The target is an arginase from Bacillota, possibly just one domain of the protein.

Target sequence: MIKKIAIVPYVTNGKNSQVGHDGHFNIFKKKRSTVLKENLQSVIKAKNWEAEVIVDVNHGDLQSLKREGVNLFLIPEDIARYIDYSSVSKDECFKLTHDEYESGNIDRVVKYIEEN

Starting binder: MTLEEKKEKVIEKIEQLMKLAEELHKLTMDLLKPAKVEESDQRILETDFRDFMEGMNTIIEMIKEIQ

Here is the predicted structure of the unmutated complex.
């Protein structure tokens, strides 16, 4: 049962660089992670689900997030290759397409949550 | 210098910055594509470039609204 969902907007690539799309080059634009979080929270409320949505600030440390009770990780495909998955299962990770992350489209995520 | 002259000067500098950023982006992508840099990394750079250009246009619009 999915109870805590984390959006992972960026990761460290192991060479001291942050990798991700979270709007740092435009301070006037709402962060893509915030749009996704708000869209998902709206559906959670409308469907009366007992689930929490957070935005990760620890650069894709899935082990720490899992210790905090996260059981679904939303990972943009553009950063997925940099994530260390050794502490989580594939069923806990949901890869967002580039277009889904850009637009804040959560339709596939919602369907996945309903089926699990 | 009048207010309108100051506004025009700032907008001109922003437009020069945007032109340079566009040239830099083109040169960078021309370098990365033949080098077979991962497509996901190229999409990240493209997204960052577009975000930057949108932000610069937002600043221009804000300046135009000054009275």

The target's site combines a loop bearing G20, H21, F25, N26, F28 and K29 with helical residues including R32, D78, R81, Y82, H98 and E102. The 67-residue binder meets it mainly through helix 2. All structures and binding effects here come from computation, not measurement.

Every mutation is in the binder and is made on the current lead, the best design so far.

## Mutant 1

Q: Judge E38→P + I59→L: does predicted binding drop?

A: No, it holds about steady. Loop residue 38 still rests against target R81, and residue 59 in helix 2 against target F28. Binder D41 loses its salt bridge to that arginine, with no clear net cost. The starting design remains the lead.

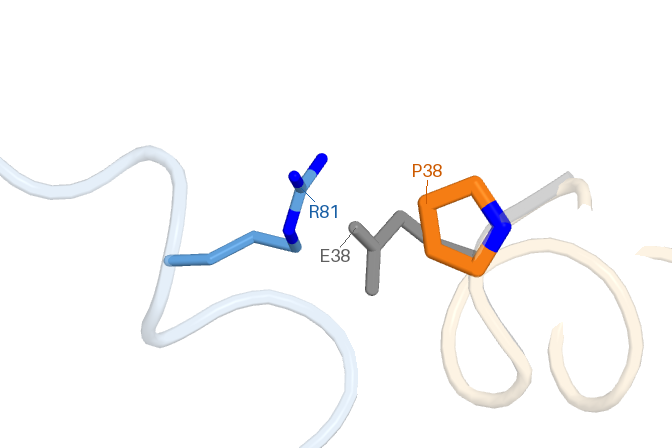
E38→P beside target R81, with the old side chain gray, the new one orange and target residues blue. These views use one predicted model apiece and draw its polar contacts as dashes; the discussion ignores those that don't recur across predictions.

## Mutant 2

Q: What does E38→Q + E54→D do to predicted affinity?

A: It reduces it sharply, and no reliable pose emerges. E38 lay against target R81, and E54 in helix 2 formed a salt bridge with target K29. Neutralizing one acid and shortening the other may weaken attraction to these basic residues. Neither mutation is kept.

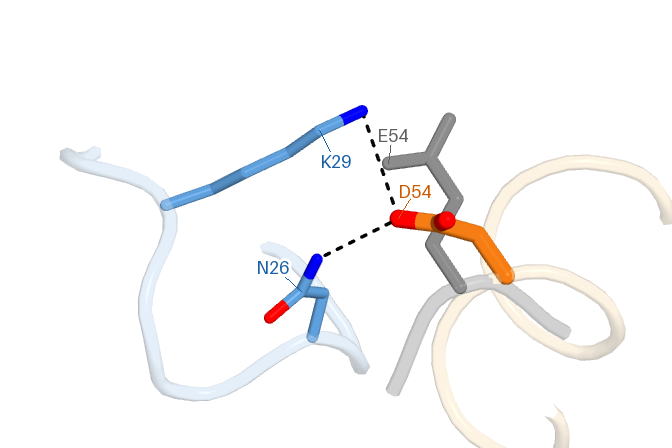
E54→D with target N26 and K29.

## Mutant 3

Q: Is K13→L + D48→N predicted to be better, worse or a tie?

A: Much better, and it becomes the current lead. In helix 2, D48 only packed against target F25. N48 keeps that contact, adds target H21 and hydrogen-bonds to the backbone of target G20. Binder D51 and E54 give up their salt bridges to target K29, though D51 now leans on it.

An amide can donate a hydrogen bond where a carboxylate cannot, which may suit this loop. Residue 13 in helix 1 has no lasting target contact either way, but its contribution cannot be separated out.

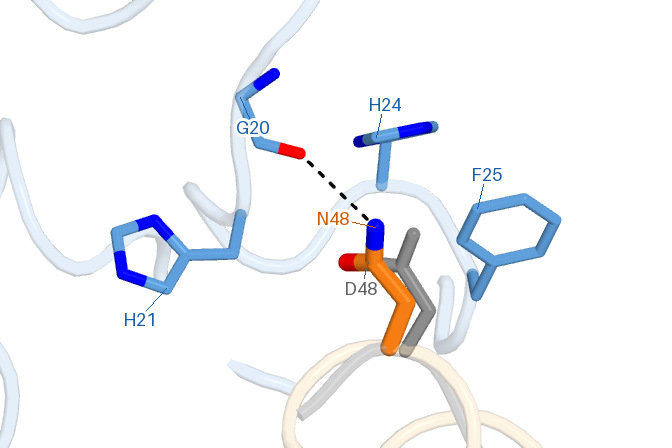
D48→N with target G20, H21, H24 and F25.

## Mutant 4

Q: Does predicted binding rise after S40→K + N48→Y?

A: No, it falls steeply, leaving no trustworthy pose. S40, early in helix 2, sat against target D78, while N48 bonded to the target's G20 backbone. Both replacements are much larger and may crowd the interface, even though lysine's charge complements aspartate. The lead stands.

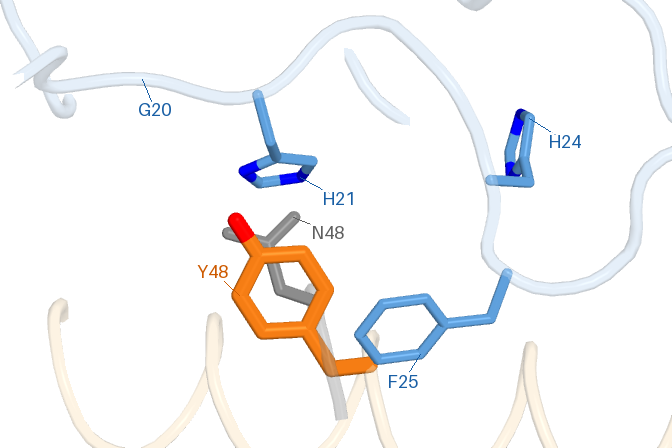
N48→Y with target G20, H21, H24 and F25.

## Mutant 5

Q: What happens to predicted binding with E38→Q + D41→Y?

A: It deteriorates badly. D41 in helix 2 had a salt bridge to target R81 and a hydrogen bond to target Y82, whereas Y41 only grazes Y82. Q38 loses steady contact with the target. Binder I44 gains contact with target G20, but binder T47 loses its hydrogen bond to target E102. Removing both acids beside the arginine is a plausible cause, and the mutant is dropped.

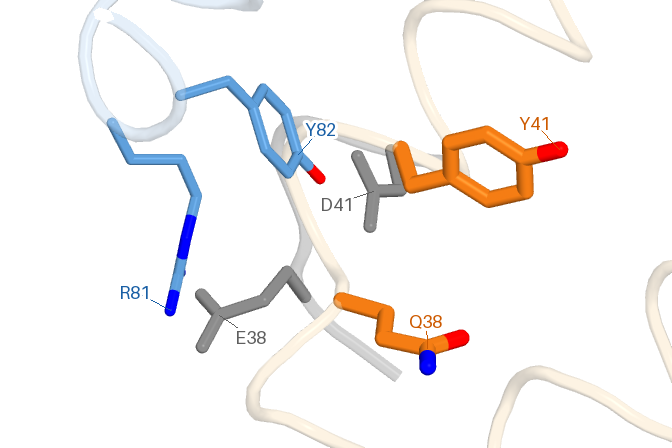
D41→Y and E38→Q with target R81 and Y82.

## Mutant 6

Q: Judge N48→D + E61→K: does modelled binding drop?

A: Yes, it drops a long way, and the pose becomes uncertain. Restoring aspartate removes the amide that suited the target's G20 backbone. E61 in helix 2 had no stable target contact, which points toward position 48, though the charge reversal could also matter. The lead keeps N48.

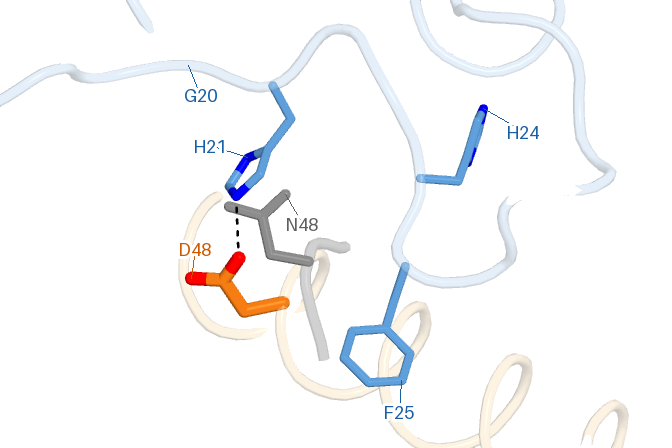
N48→D with target G20, H21, H24 and F25.

## Mutant 7

Q: What does R43→Q + M62→F do to computed affinity?

A: It reduces it greatly. Q43 in helix 2 still lies against target D78 and H98 but lacks arginine's salt bridge to D78. F62, like the methionine, touches target F28. Binder S40 gains a hydrogen bond to target R81, while binder T47 loses its bond to target E102. The missing positive charge may explain the decline, and neither mutation is kept.

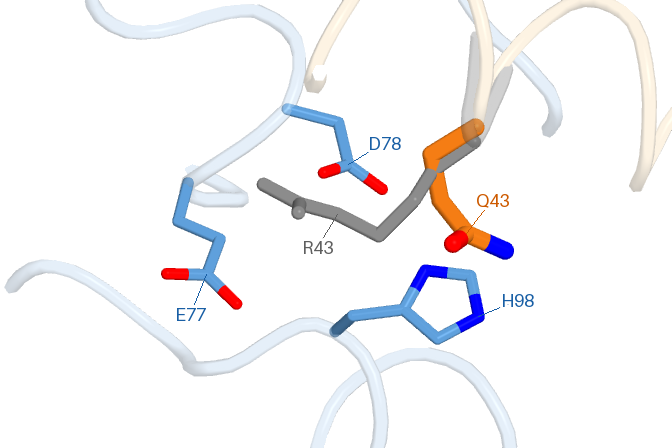
R43→Q with target E77, D78 and H98.

## Mutant 8

Q: Tag the prediction for R43→Y + I44→A: better, worse or tie?

A: Far worse, with no dependable pose. Tyrosine cannot form R43's salt bridge to target D78. Next along helix 2, alanine is probably too small to fill I44's place against target H21 and D78. The lead is unchanged.

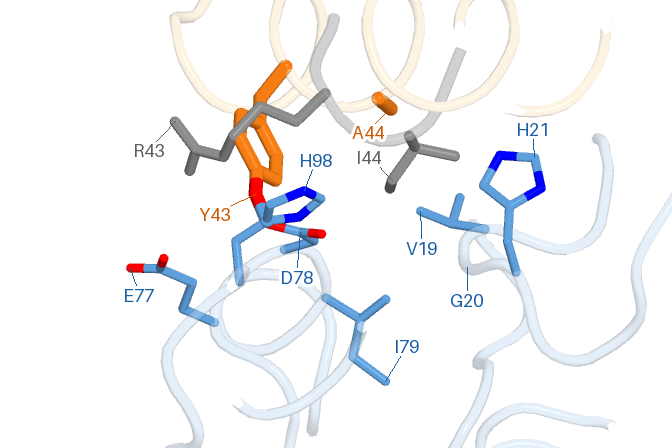
R43→Y and I44→A with target residues including H21, D78 and H98.

## Mutant 9

Q: Determine whether predicted binding rises after N48→M + E54→Q.

A: No, it falls heavily, and the binder cannot be placed with confidence. Methionine offers packing but no amide for the target's G20 backbone. In the current lead, E54 only brushes target N26 and K29, so position 48 is the likelier cause. Both mutations are discarded.

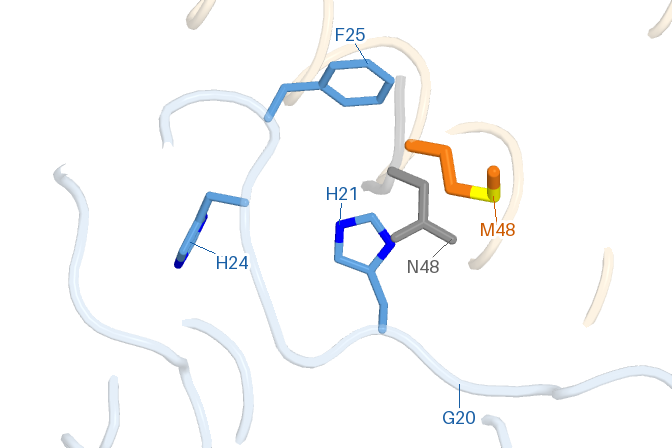
N48→M with target G20, H21, H24 and F25.

## Mutant 10

Q: What happens to binding when the binder carries S40→Q + R43→D?

A: It is expected to deteriorate severely, and no convincing pose is found. Both original residues touched target D78. Aspartate at 43 would replace a salt bridge with repulsion, and glutamine needs more room than serine. The lead stays.

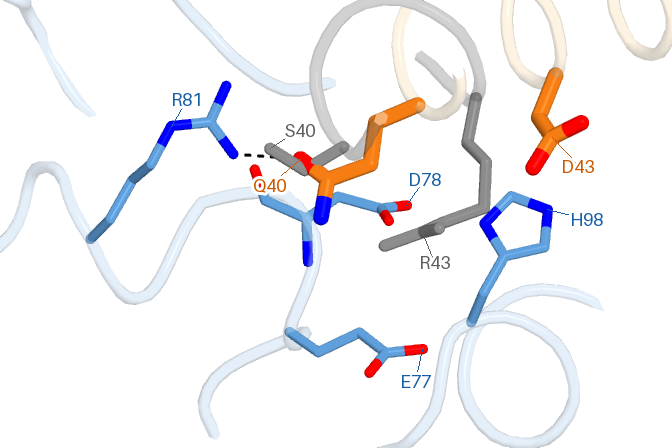
R43→D and S40→Q with target E77, D78, R81 and H98.

## Mutant 11

Q: Judge E38→D + D41→I: does predicted binding drop?

A: Yes, it drops. I41 merely packs against target Y82, giving up the salt bridge to target R81 and the hydrogen bond to Y82. D38 takes over both interactions, yet the mutant is not kept. Supplying them from a loop may be less effective than from a helix.

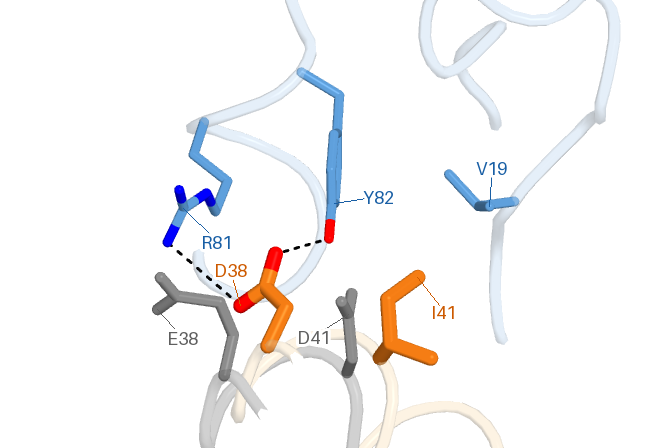
D41→I and E38→D with target V19, R81 and Y82.

## Mutant 12

Q: What does L24→K + I59→L do to predicted affinity?

A: It raises it, and this mutant becomes the current lead. Binder residue 24 in helix 1 makes no persistent target contact before or after, and L59 meets target F28 as isoleucine did. The contacts do not explain the gain. I59→L also appeared in the tied mutant 1, but with a different partner and background, so neither mutation can claim the credit.

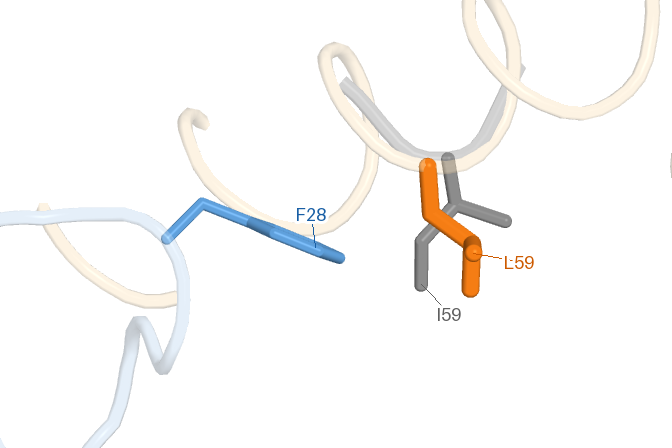
I59→L with target F28.

## Mutant 13

Q: Is E38→D + I44→N computed to be better, worse or a tie?

A: Worse. D38 adds a salt bridge to target R81. N44 hydrogen-bonds to the backbone of target D78 but loses isoleucine's packing against target H21 and D78. The new polar contacts apparently do not repay that loss, so the lead stands.

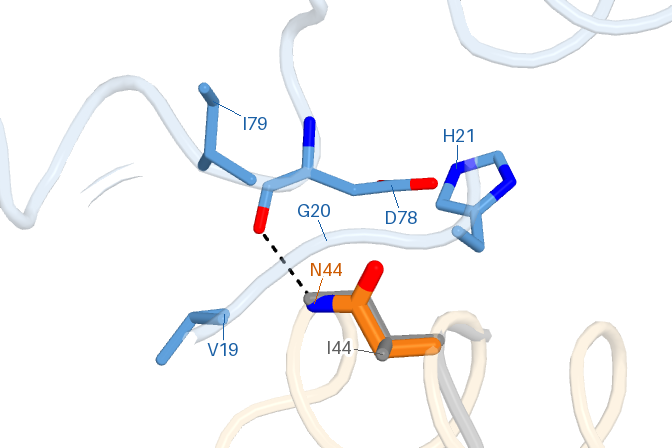
I44→N with target residues including H21 and D78.

## Mutant 14

Q: Does modelled binding rise after I44→Q + F52→E?

A: No, it falls sharply. Q44 packs against target G20, H21 and D78 and bonds to the G20 and H21 backbone, while binder N48 loses its own bond to G20. Binder D51 loses its backbone hydrogen bond with target N26 and its packing on target K29, though D51 and E54 regain salt bridges to that lysine.

Residue 52 in helix 2 only skims target F25 in either form. Glutamine may compete with N48, or glutamate may unsettle the binder's fold. Neither is kept.

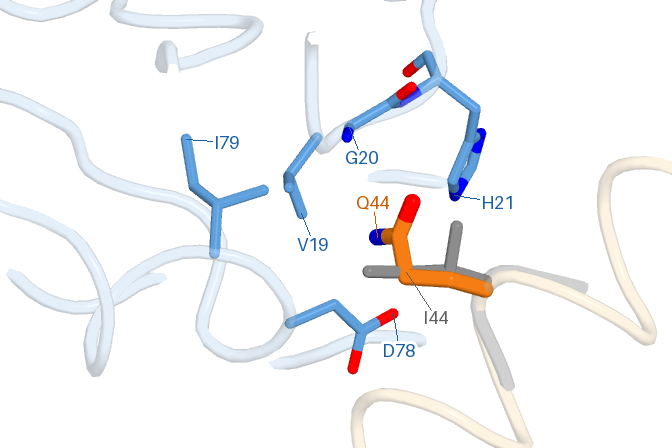
I44→Q with target residues including G20, H21 and D78.

## Mutant 15

Q: What happens to predicted binding with D41→A + R43→L?

A: It deteriorates. A41 loses its bonds to target R81 and Y82 and scarcely reaches the tyrosine. L43 still touches target D78, but the salt bridge and the contact with target H98 disappear. Binder E38 picks up the bonds to R81 and Y82, perhaps softening the loss. The lead is retained.

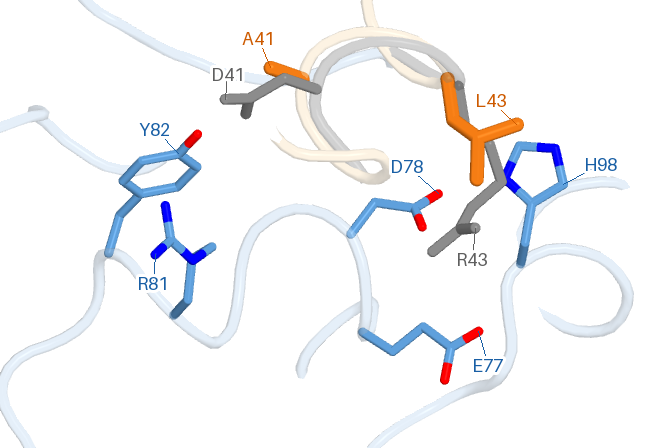
R43→L and D41→A with target residues including D78, R81, Y82 and H98.

## Mutant 16

Q: Judge T47→Q + D51→N: does computed binding drop?

A: Yes, drastically, with no reliable pose. In mid-helix 2, T47 touched target H21 and hydrogen-bonded to target E102. D51 had a salt bridge to target R32, alongside its contacts with target N26 and K29. Asparagine lacks the charge, and glutamine may be too long for threonine's place. The mutant is set aside.

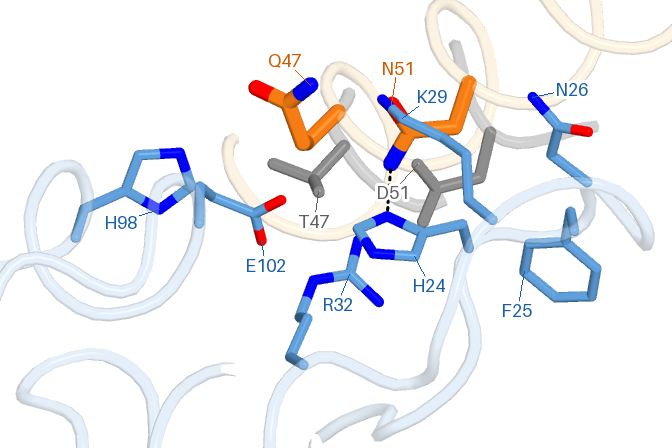
D51→N and T47→Q with target residues including N26, K29, R32 and E102.

## Mutant 17

Q: What does D51→T + F52→L do to predicted affinity?

A: It reduces it greatly, and the pose is again uncertain. Threonine, like asparagine, cannot form a salt bridge with target R32. F52 hardly touched target F25, although shrinking it could affect the binder's own packing. The lead does not change.

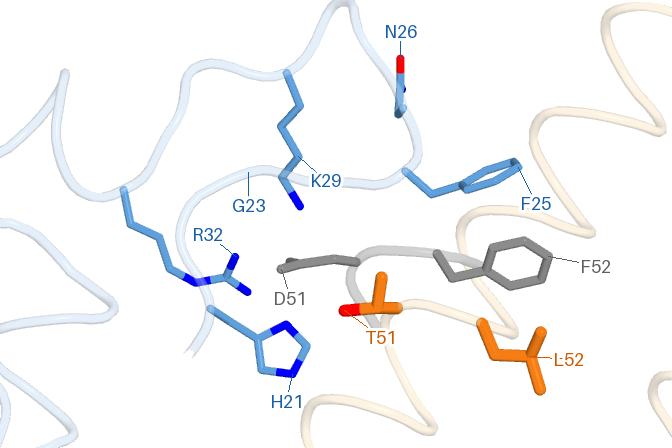
D51→T and F52→L with target residues including F25, N26, K29 and R32.

## What the predictions favor

The best design is mutant 12, carrying K13→L + L24→K + D48→N + I59→L. It is predicted to bind far better than the start, with a confidently modelled interface.

Final binder: MTLEEKKEKVIELIEQLMKLAEEKHKLTMDLLKPAKVEESDQRILETNFRDFMEGMNTLIEMIKEIQ

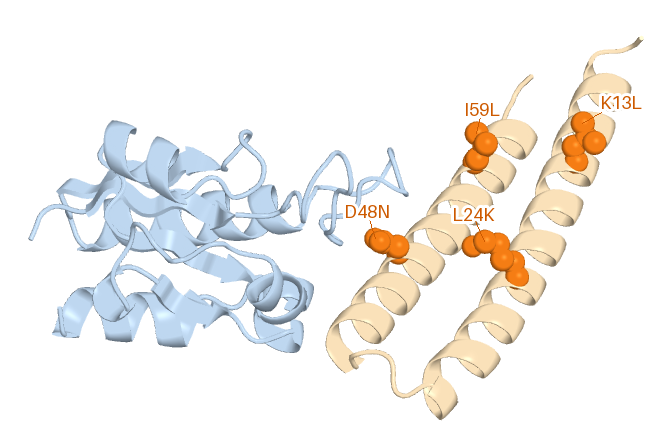
The final complex, with the target pale blue, the binder pale orange and side chains that differ from the start as orange spheres.

Because mutations came in pairs, individual preferences are inferences. The predictions favor a helix with well-placed charges: D41 for target R81 and Y82, R43 for target D78, and D51 for target R32. Between them, they favor hydrophobic I44 against target H21 and D78, compact T47 bonding to target E102, and the neutral amide of N48 at the target's G20 backbone. Binder E38 and a small S40 line one end, while T58, L59 and M62 cover target F28 at the other.

They argue against removing the charges at 41, 43 or 51, enlarging 40, shrinking 44 or making it polar, and replacing N48 with an acidic or bulky residue. Extra hydrogen bonds and salt bridges bring no predicted gain here when they come at the expense of those contacts.